The target is a Por secretion system C-terminal sorting domain-containing protein from Chitinophagaceae.

Target sequence: MHPGNIQLTLLNDGLDLLEVAVSKPGDLILKVLDVQGRIAKTIIEKVELGAQQLYLNMTDLNTGNYVLNAFIGGTFIQAIRFIKP

Starting nanobody (VHH), numbered sequentially along the chain: QVQLQESGGGLVQAGGSLRLSCAASGSSISSYAAGWYRQAPGKEREFVAAILRNGGTVYADSVKGRFTISRDNAKNTVYLQMNSLKPEDTAVYYCAVVPLGDRNYDYWGQGTQVTVSS

The two are predicted to dock like this:
């Protein structure tokens, strides 16, 4: 069962773009993990049904490899690997 | 700016199928997340399905397993394949897009009527 889908696009203006589509409204919880599996950042955004775009401030993350784990209403949606430049 | 035109609606018996098309002009659909919504008389607009630029999809529980959203970037068109139609699916169906950089749907089509008879 897929309660949602996400796509991350890294931008060069200090904010990153997250496209999200969800089948229920609520709190979208994004946990950004470093290579050691530690939570480097947690972002919580309220989202509505359907598709929307969110700007994420990840400027406080060091350069490196990360995994963004996304949850809606406590249910895991997706994990995305990305490289913070 | 993008303009959207839905087509493919009509009258169909319960259990039947329809395929809706949403043709875009003015901009490439490949730059947008897209969705389908519907509105029956006297009711609020209801989410049906969405598709992200990467092809990821989400469906309302009421249509999951029966409806399929897709896109054809070469034809600049978004589709909604509707199978196993029920009278409760009767509504005007709208497509909409979320341009890059926007938080909400900004562009909507004019709608196409779908009527499902029992």
């Amino acid at each position: 069962m897929h309660p949602g889908n996400i796509q991350l696009t890294l931008l060069n203006d200090g904010l990153d773009l997250l496209e999200v589509a969800v089948s229920k409204p609520g709190d979208l919880i994004l946990k950004v993990l470093d290579v050691q599996g530690r939570i480097a950042k947690t972002i919580i955004e309220k989202v509505e049904l359907g598709a929307q775009q969110l700007y994420l401030n990840m400027t406080d993350l060091n350069t490196g490899n990360y995994v963004l784990n996304a949850f809606i209403g406590g249910t895991f949606i997706q994990a995305i690997r990305f490289i913070k430049p | 700016q993008v303009q959207l035109q839905e087509s493919g609606g009509g009258l169909v018996q319960a259990g039947g199928s329809l395929r809706l098309s949403c043709a875009a002009s003015g901009s490439s659909i490949s730059s947008y997340a897209a969705g389908w919504y519907r509105q029956a008389p006297g009711k609020e607009r209801e989410f049906v399905a969405a598709i992200l630029r990467n092809g990821g999809t989400v469906y309302a529980d009421s249509v999951k397993g029966r409806f399929t959203i897709s896109r054809d970037n070469a034809k600049n068109t978004v589709y909604l394949q509707m199978n196993s139609l029920k009278p409760e699916d009767t509504a005007v169906y709208y497509c909409a897009v979320v341009p890059l950089g926007d938080r909400n749907y900004d562009y909507w089509g004019q709608g196409t009527q779908v009527t499902v008879s029992s």

All structures and binding effects described here are predicted by computation, and none has been measured in the laboratory.

## Candidate 1: positions 52, 56 and 58

Leu52→Ile/Gly56→Arg/Val58→Leu, all in CDR2, ranks far worse than the starting design, our initial reference. In the reference, binder Leu52 rests against target Asn5, Ile6, Glu19 and Ala21, binder Val58 covers target Gly4 and Ala21 through Ser23, and binder Gly56 only grazes target Asn5. The candidate cannot be placed reliably on the target. Altered branching or added bulk may spoil a close fit, but no single replacement can be blamed.

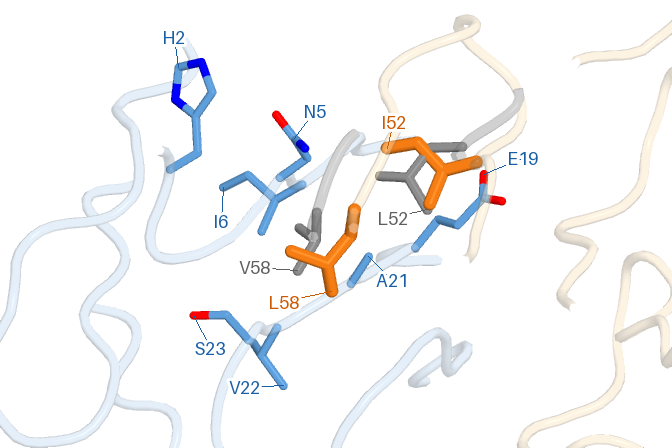
Leu52→Ile and Val58→Leu near target Asn5, Glu19, Ala21 and Val22, with old side chains gray, new ones orange and target residues blue. Here and below, any dashes link polar atoms that lie close in one sampled model; a bond that most other predictions lack is treated as absent in the text.

## Candidate 2: positions 50, 54 and 56

With Ala50→Tyr/Asn54→Ile/Gly56→Ser, again in CDR2, computed binding goes down sharply. Binder Asn54 originally lies against target Gln7 and hydrogen-bonds to it through its backbone, while binder Ala50 and Gly56 make only glancing contacts. No dependable binding geometry emerges for the candidate. Crowding by tyrosine and a changed loop conformation are both plausible, and they cannot be separated here.

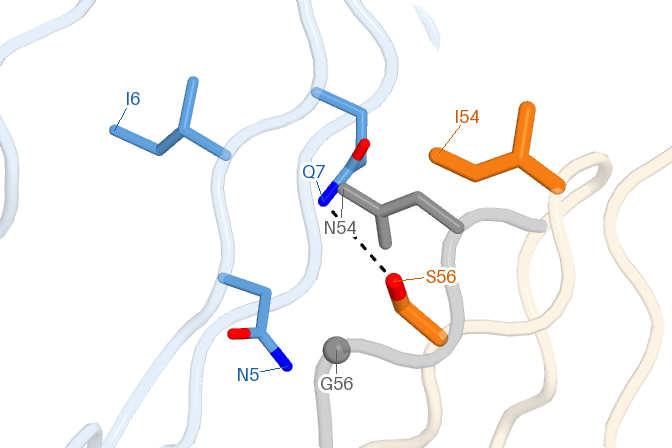
Asn54→Ile and Gly56→Ser beside target Asn5, Ile6 and Gln7.

## Candidate 3: position 50

Ala50→Ile alone makes the nanobody far less likely to bind, by the model. The binder's alanine just brushes target Ala21 and Ala51, and with isoleucine the complex has no convincing arrangement. I infer that there is room for a methyl group and little more, which would also fit the result with tyrosine. Light contact need not mean spare space.

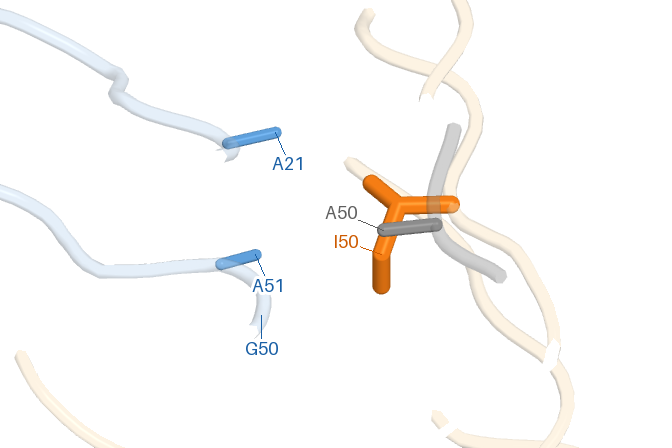
Ala50→Ile with target Ala21, Gly50 and Ala51.

## Candidate 4: positions 52, 59 and 103

Leu52→Tyr/Tyr59→Phe/Arg103→Lys is predicted to be strongly deleterious. In the reference, binder Tyr59 in CDR2 and Arg103 in CDR3 merely skim target Ser23 and Gln53, respectively, whereas binder Leu52 is well seated. The candidate's position on the target is uncertain. An aromatic ring in the leucine's place is the natural suspect, although this combination does not isolate it.

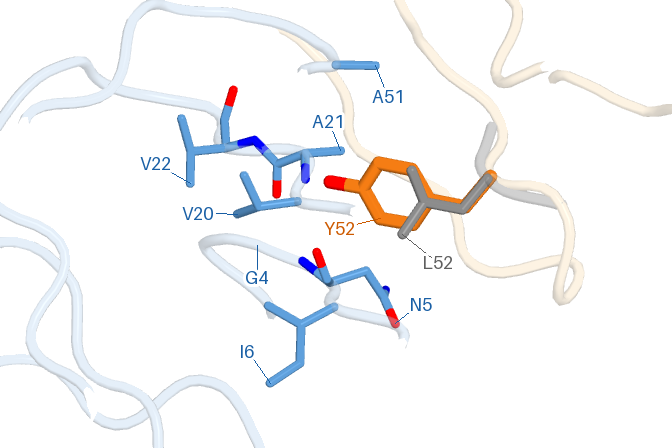
Leu52→Tyr, with the candidate laid onto the reference pose, near target Asn5, Ile6, Val20 and Ala21.

## Candidate 5: position 102

Asp102→Ser in CDR3 ranks better and becomes the reference. The aspartate has only marginal contact with target Gln53 and Tyr55, while the serine forms a backbone hydrogen bond to target Gln53. Nearby, binder Gly101 gives up its own bond to that glutamine, and binder Leu100 eases away from target Leu17. A small, uncharged residue may let the loop settle more comfortably along this target strand.

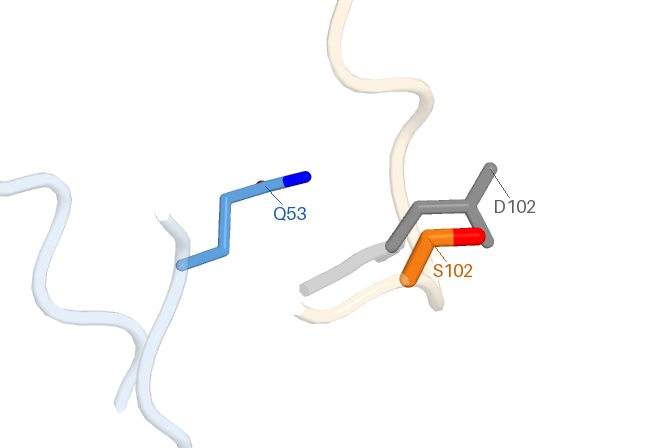
Asp102→Ser next to target Gln53.

## Candidate 6: position 100

Leu100→Arg is predicted to be neutral, so the reference stays. The binder's leucine now only brushes target Leu17, Gln53 and Tyr55, and arginine keeps similarly faint contact with the latter two. Exchanging a hydrophobic side chain for a charged one to so little effect suggests that this CDR3 position is largely exposed.

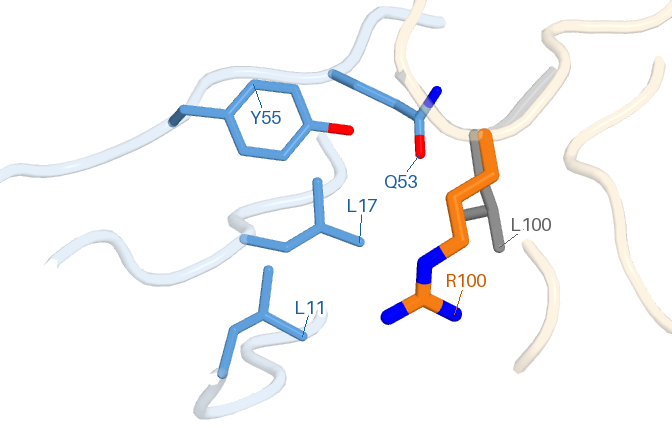
Leu100→Arg near target Leu11, Leu17, Gln53 and Tyr55.

## Candidate 7: position 102

The modelled interface deteriorates with Ser102→Pro. The backbone bond to target Gln53 disappears, leaving a faint contact with target Tyr55. Binder Val98 gains contact with target Gln52, but binder Tyr37, Ala50 and Arg103 lose their interactions with target Leu49, Gly50 and Glu45, respectively. Proline has no amide hydrogen and restricts the backbone, so it probably forces CDR3 into a less suitable shape.

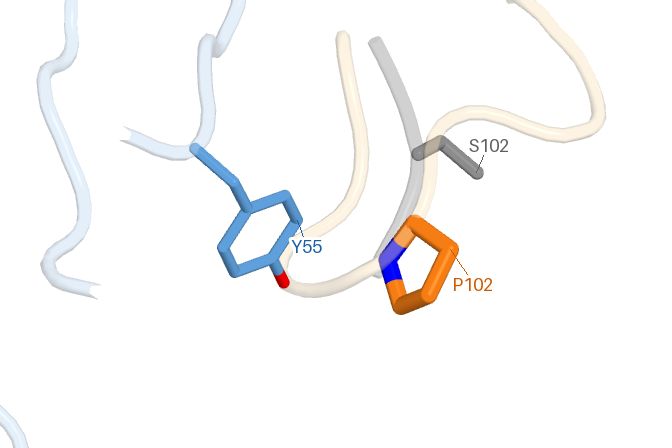
Ser102→Pro beside target Tyr55.

## Candidate 8: position 98

Val98→Ala in CDR3 ranks worse. Alanine keeps the backbone hydrogen bond to target Gln53 but loses the valine's side-chain contact with target Ala51 and Gln53. Binder Tyr37, Ala50 and Tyr105 also lose interactions along target Leu49 to Ala51, although binder Leu100 regains target Leu17. The valine seems to fill a space that helps seat its neighbours.

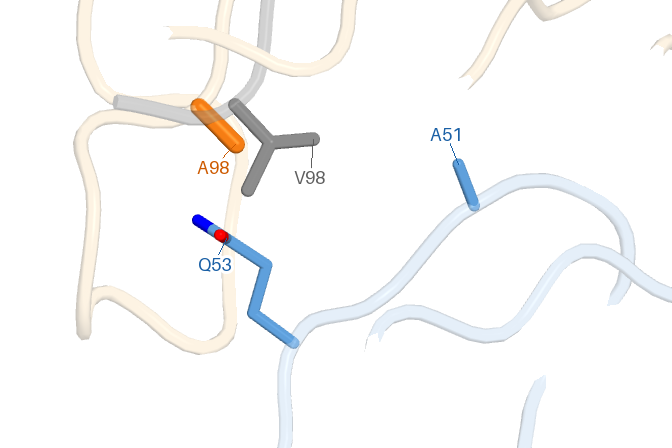
Val98→Ala opposite target Ala51 and Gln53.

## Candidate 9: position 33

Computed binding falls steeply with Ala33→Tyr in CDR1. Where alanine hardly reaches target Glu19 and Ala51, tyrosine presses against both, along with target Gln52 and Gln53. Some other contacts appear too, but binder Tyr37, Ala50 and Val98 lose their hold on target Leu49 to Ala51. The ring probably acts as a wedge, making its own contacts at the expense of the surrounding fit.

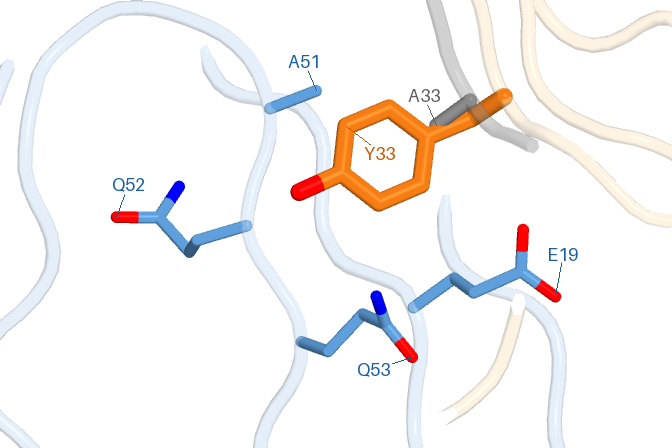
Ala33→Tyr among target Glu19, Ala51, Gln52 and Gln53.

## Candidate 10: positions 33, 56 and 99

Ala33→Thr/Gly56→Arg/Pro99→Leu, one replacement in each CDR, ranks far worse. The new threonine hydrogen-bonds to target Glu19 and the arginine leans on target Asn5, but the leucine lacks the proline's backbone bond to target Gln53. Binder Leu52 also loses target Asn5, and binder Tyr37 and Ala50 again disengage. The gains apparently cannot offset this disruption, though its source among the three remains unresolved.

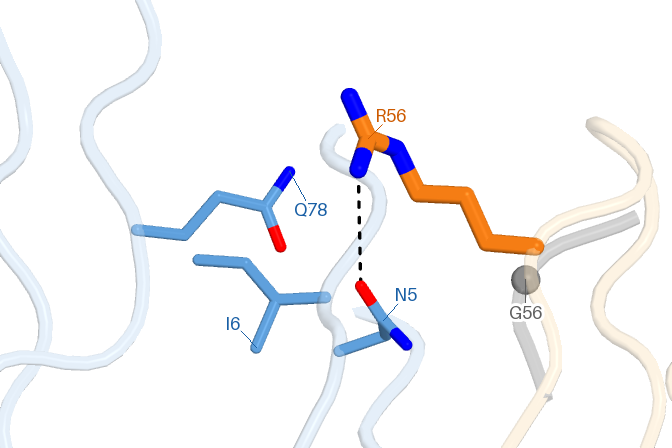
Gly56→Arg near target Asn5, Ile6 and Gln78.

## Candidate 11: position 56

Gly56→Ala leaves computed binding essentially unchanged and is not kept. The added methyl group turns a glancing contact with target Asn5 into a closer one, without evident benefit. Glycine is therefore not indispensable at this CDR2 position, although that says little about the larger residues tried in combinations.

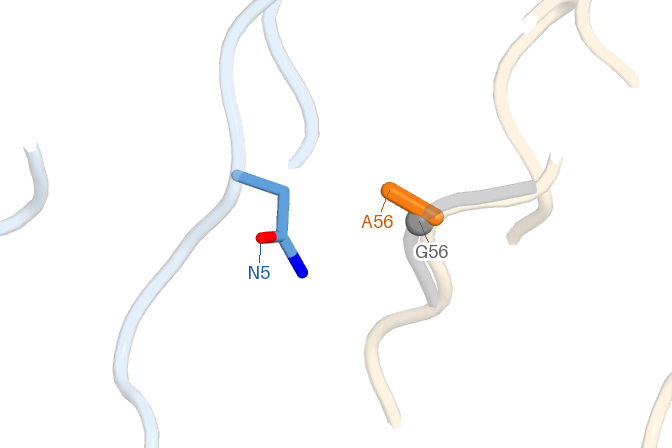
Gly56→Ala beside target Asn5.

## Candidate 12: position 31

Ser31→Asp in CDR1 ranks about level with the reference, which is retained. Neither residue makes a persistent contact with the target, so the new negative charge presumably sits in solvent without a partner.

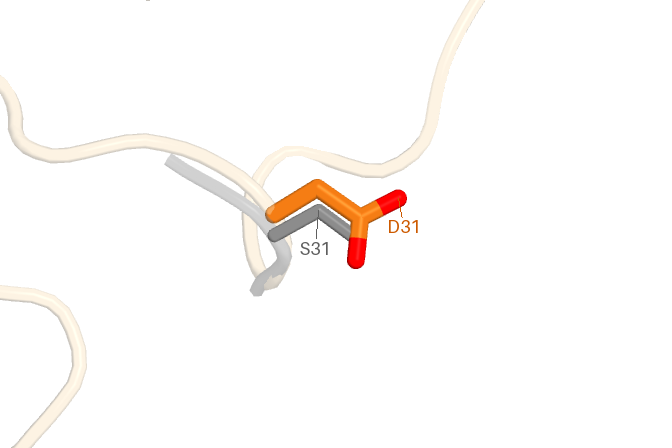
Ser31→Asp, with no target residue close enough to be drawn.

## Candidate 13: positions 52, 53 and 57

By the model, Leu52→Ala/Arg53→Tyr/Thr57→Tyr is much less likely to bind. These CDR2 replacements remove most of the leucine's hydrophobic surface and the arginine's salt bridge to target Glu19. They also put a large ring where the threonine's backbone bonds to target Asn5. No trustworthy complex results, and any of the three could contribute.

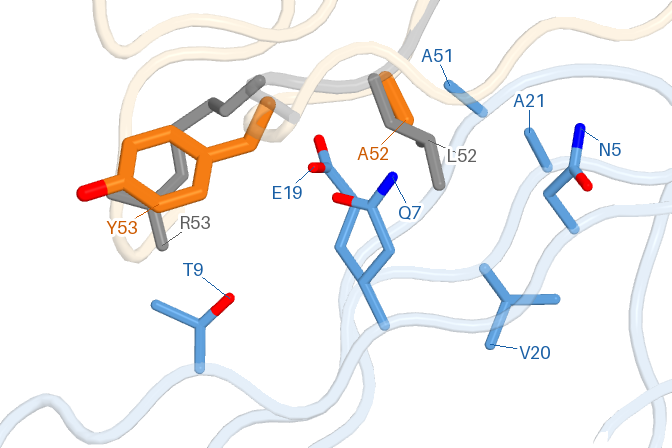
Leu52→Ala and Arg53→Tyr near target Asn5, Gln7, Glu19 and Ala21.

## Candidate 14: position 104

With Asn104→Arg in CDR3, the modelled interface improves greatly, and this candidate becomes the reference. Asparagine scarcely reaches target Glu48 and Gln52. Arginine forms a salt bridge with Glu48, hydrogen-bonds to the backbone of target Leu49 and Ala51, and lies along Gln52. Its length and positively charged guanidinium group appear well matched to a loop offering both an acid and backbone carbonyls.

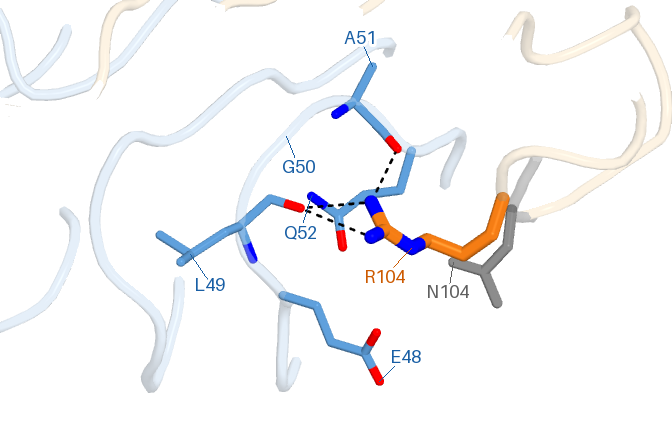
Asn104→Arg against target Glu48, Leu49, Ala51 and Gln52.

## Candidate 15: position 104

Arg104→His is predicted to be deleterious. Histidine, shorter and mostly uncharged, makes only the weak contacts with target Glu48 and Gln52 that asparagine made. Binder Val98 gains a backbone bond to target Gln53 and binder Arg103 meets target Leu54, but these apparently do not replace the arginine's network. Being polar does not seem sufficient here.

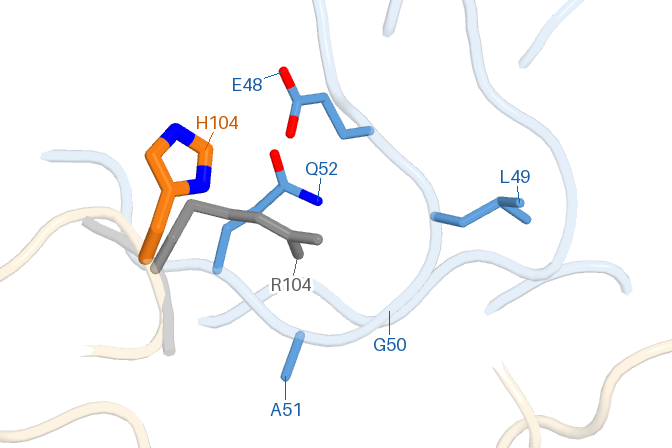
Arg104→His facing the target segment from Glu48 to Gln52.

## Candidate 16: positions 28, 29 and 32

Ser28→Thr/Ile29→Val/Tyr32→Phe makes no appreciable difference to the ranking, and the reference stands. These are conservative CDR1 replacements, and none of the positions engages the target steadily before or after. This part of the loop seems to lie outside the interface.

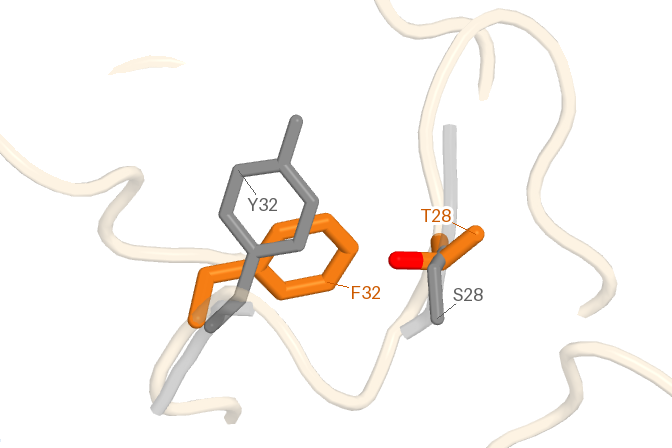
Tyr32→Phe and Ser28→Thr, with no target residue near enough to show.

## Candidate 17: positions 32, 57 and 106

Computed binding goes up with Tyr32→Phe/Thr57→Ala/Asp106→Lys, and all three are carried into the new reference. Binder Ala57 makes a backbone hydrogen bond to target Asn5, which the threonine had by now all but lost. Binder positions 32 and 106 remain clear of the target.

Elsewhere, binder Gly101 takes over from Ser102 in bonding to target Gln53, while binder Val58 loses target Ser23 and binder Arg103 loses its salt bridge to target Glu45. The restored backbone bond may help, as may the added positive charge near an acidic surface, but no replacement can be credited individually.

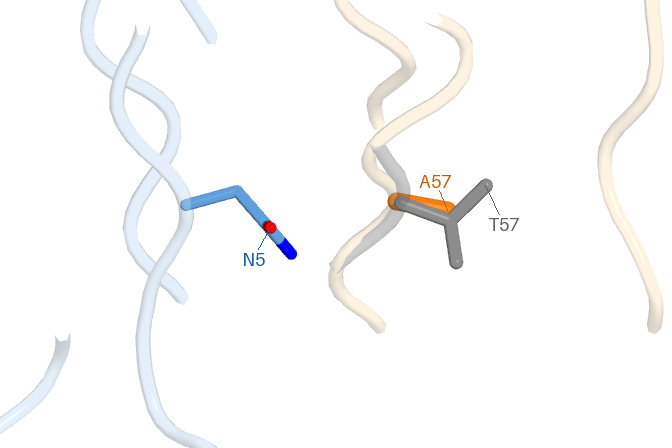
Thr57→Ala beside target Asn5.

## Candidate 18: position 104

Arg104→Glu ranks worse. Glutamate makes no lasting target contact, so the arginine's interactions with target Glu48, Leu49, Ala51 and Gln52 all go. Binder Arg103 recovers its salt bridge to target Glu45 and CDR3 gains backbone bonds, evidently without compensating. Repulsion from target Glu48 is plausible, though the histidine result suggests that simply losing the arginine is costly.

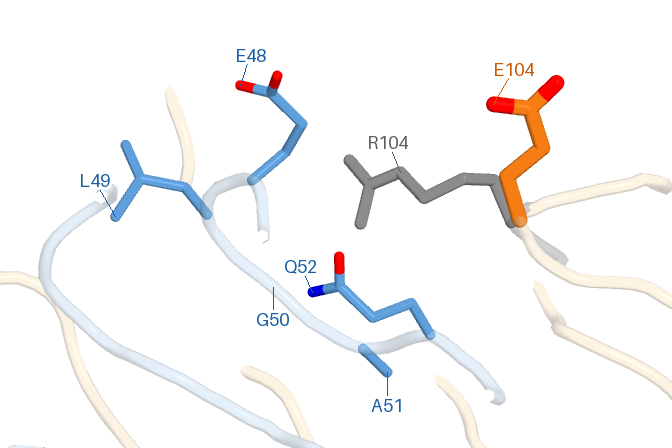
Arg104→Glu opposite target Glu48 through Gln52.

## Candidate 19: position 58

The modelled interface deteriorates with Val58→Met in CDR2. Methionine keeps the valine's contacts with target Gly4, Ala21 and Val22 and extends to target Pro3, Asn5 and Ser23. Meanwhile, binder Phe47 loses target Ser23, and the CDR3 bonds rearrange. The contacts do not clearly explain the decline, though a longer, more flexible side chain may fit less well than compact valine.

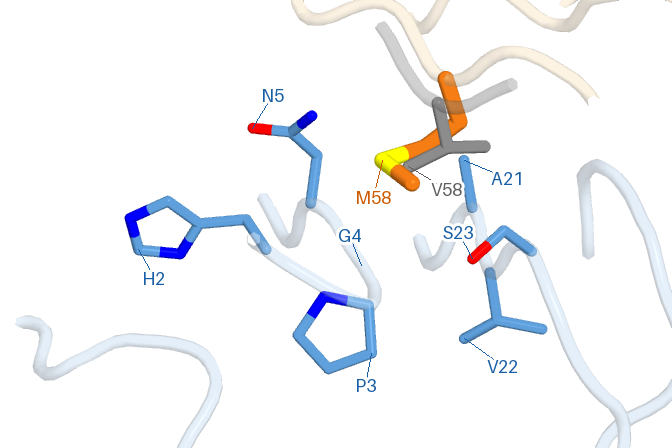
Val58→Met near target Pro3 to Asn5 and Ala21 to Ser23.

## The resulting design and the target's preferences

The best design overall is candidate 17, which ranks far better than the start and has a confidently predicted interface. It carries Tyr32→Phe/Thr57→Ala/Asp102→Ser/Asn104→Arg/Asp106→Lys.

Final sequence: QVQLQESGGGLVQAGGSLRLSCAASGSSISSFAAGWYRQAPGKEREFVAAILRNGGAVYADSVKGRFTISRDNAKNTVYLQMNSLKPEDTAVYYCAVVPLGSRRYKYWGQGTQVTVSS

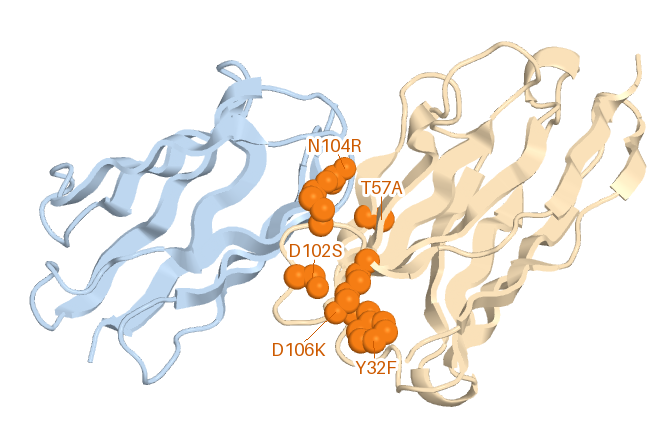
The whole final complex, with the target pale blue, the binder pale orange and side chains that differ from the start shown as orange spheres.

The predictions most clearly favor arginine at binder position 104, with the reach and charge to engage target Glu48 and the adjoining backbone. Asparagine, histidine and glutamate all rank lower. The rest of CDR3 follows the target's Ala51 to Leu54 strand: Val98 supplies hydrophobic bulk, Pro99, Gly101 and Arg103 make backbone bonds to target Gln53, and Tyr105 bonds to the backbone of target Ala51. At binder position 102, serine is preferred to aspartate or proline.

In CDR2, the favored design keeps hydrophobic Leu52 and compact Val58 against the target strands around Asn5 and Ala21, with Arg53 paired to target Glu19. Binder Asn54 and Ala57 contribute backbone bonds to target Gln7 and Asn5. Binder positions 52 to 54 were changed only in combinations, so their individual requirements are less certain. From the framework, binder Tyr37 and Phe47 hold the target loop at Leu49 and Gly50.

Binder positions 28, 29, 31, 32 and 100 appear tolerant of the replacements tried, as does position 56 of alanine. The predictions argue against bulky residues at binder positions 33 and 50, lengthening Val58 or trimming Val98. Extra contacts appear worthwhile on this target only when the surrounding fit survives.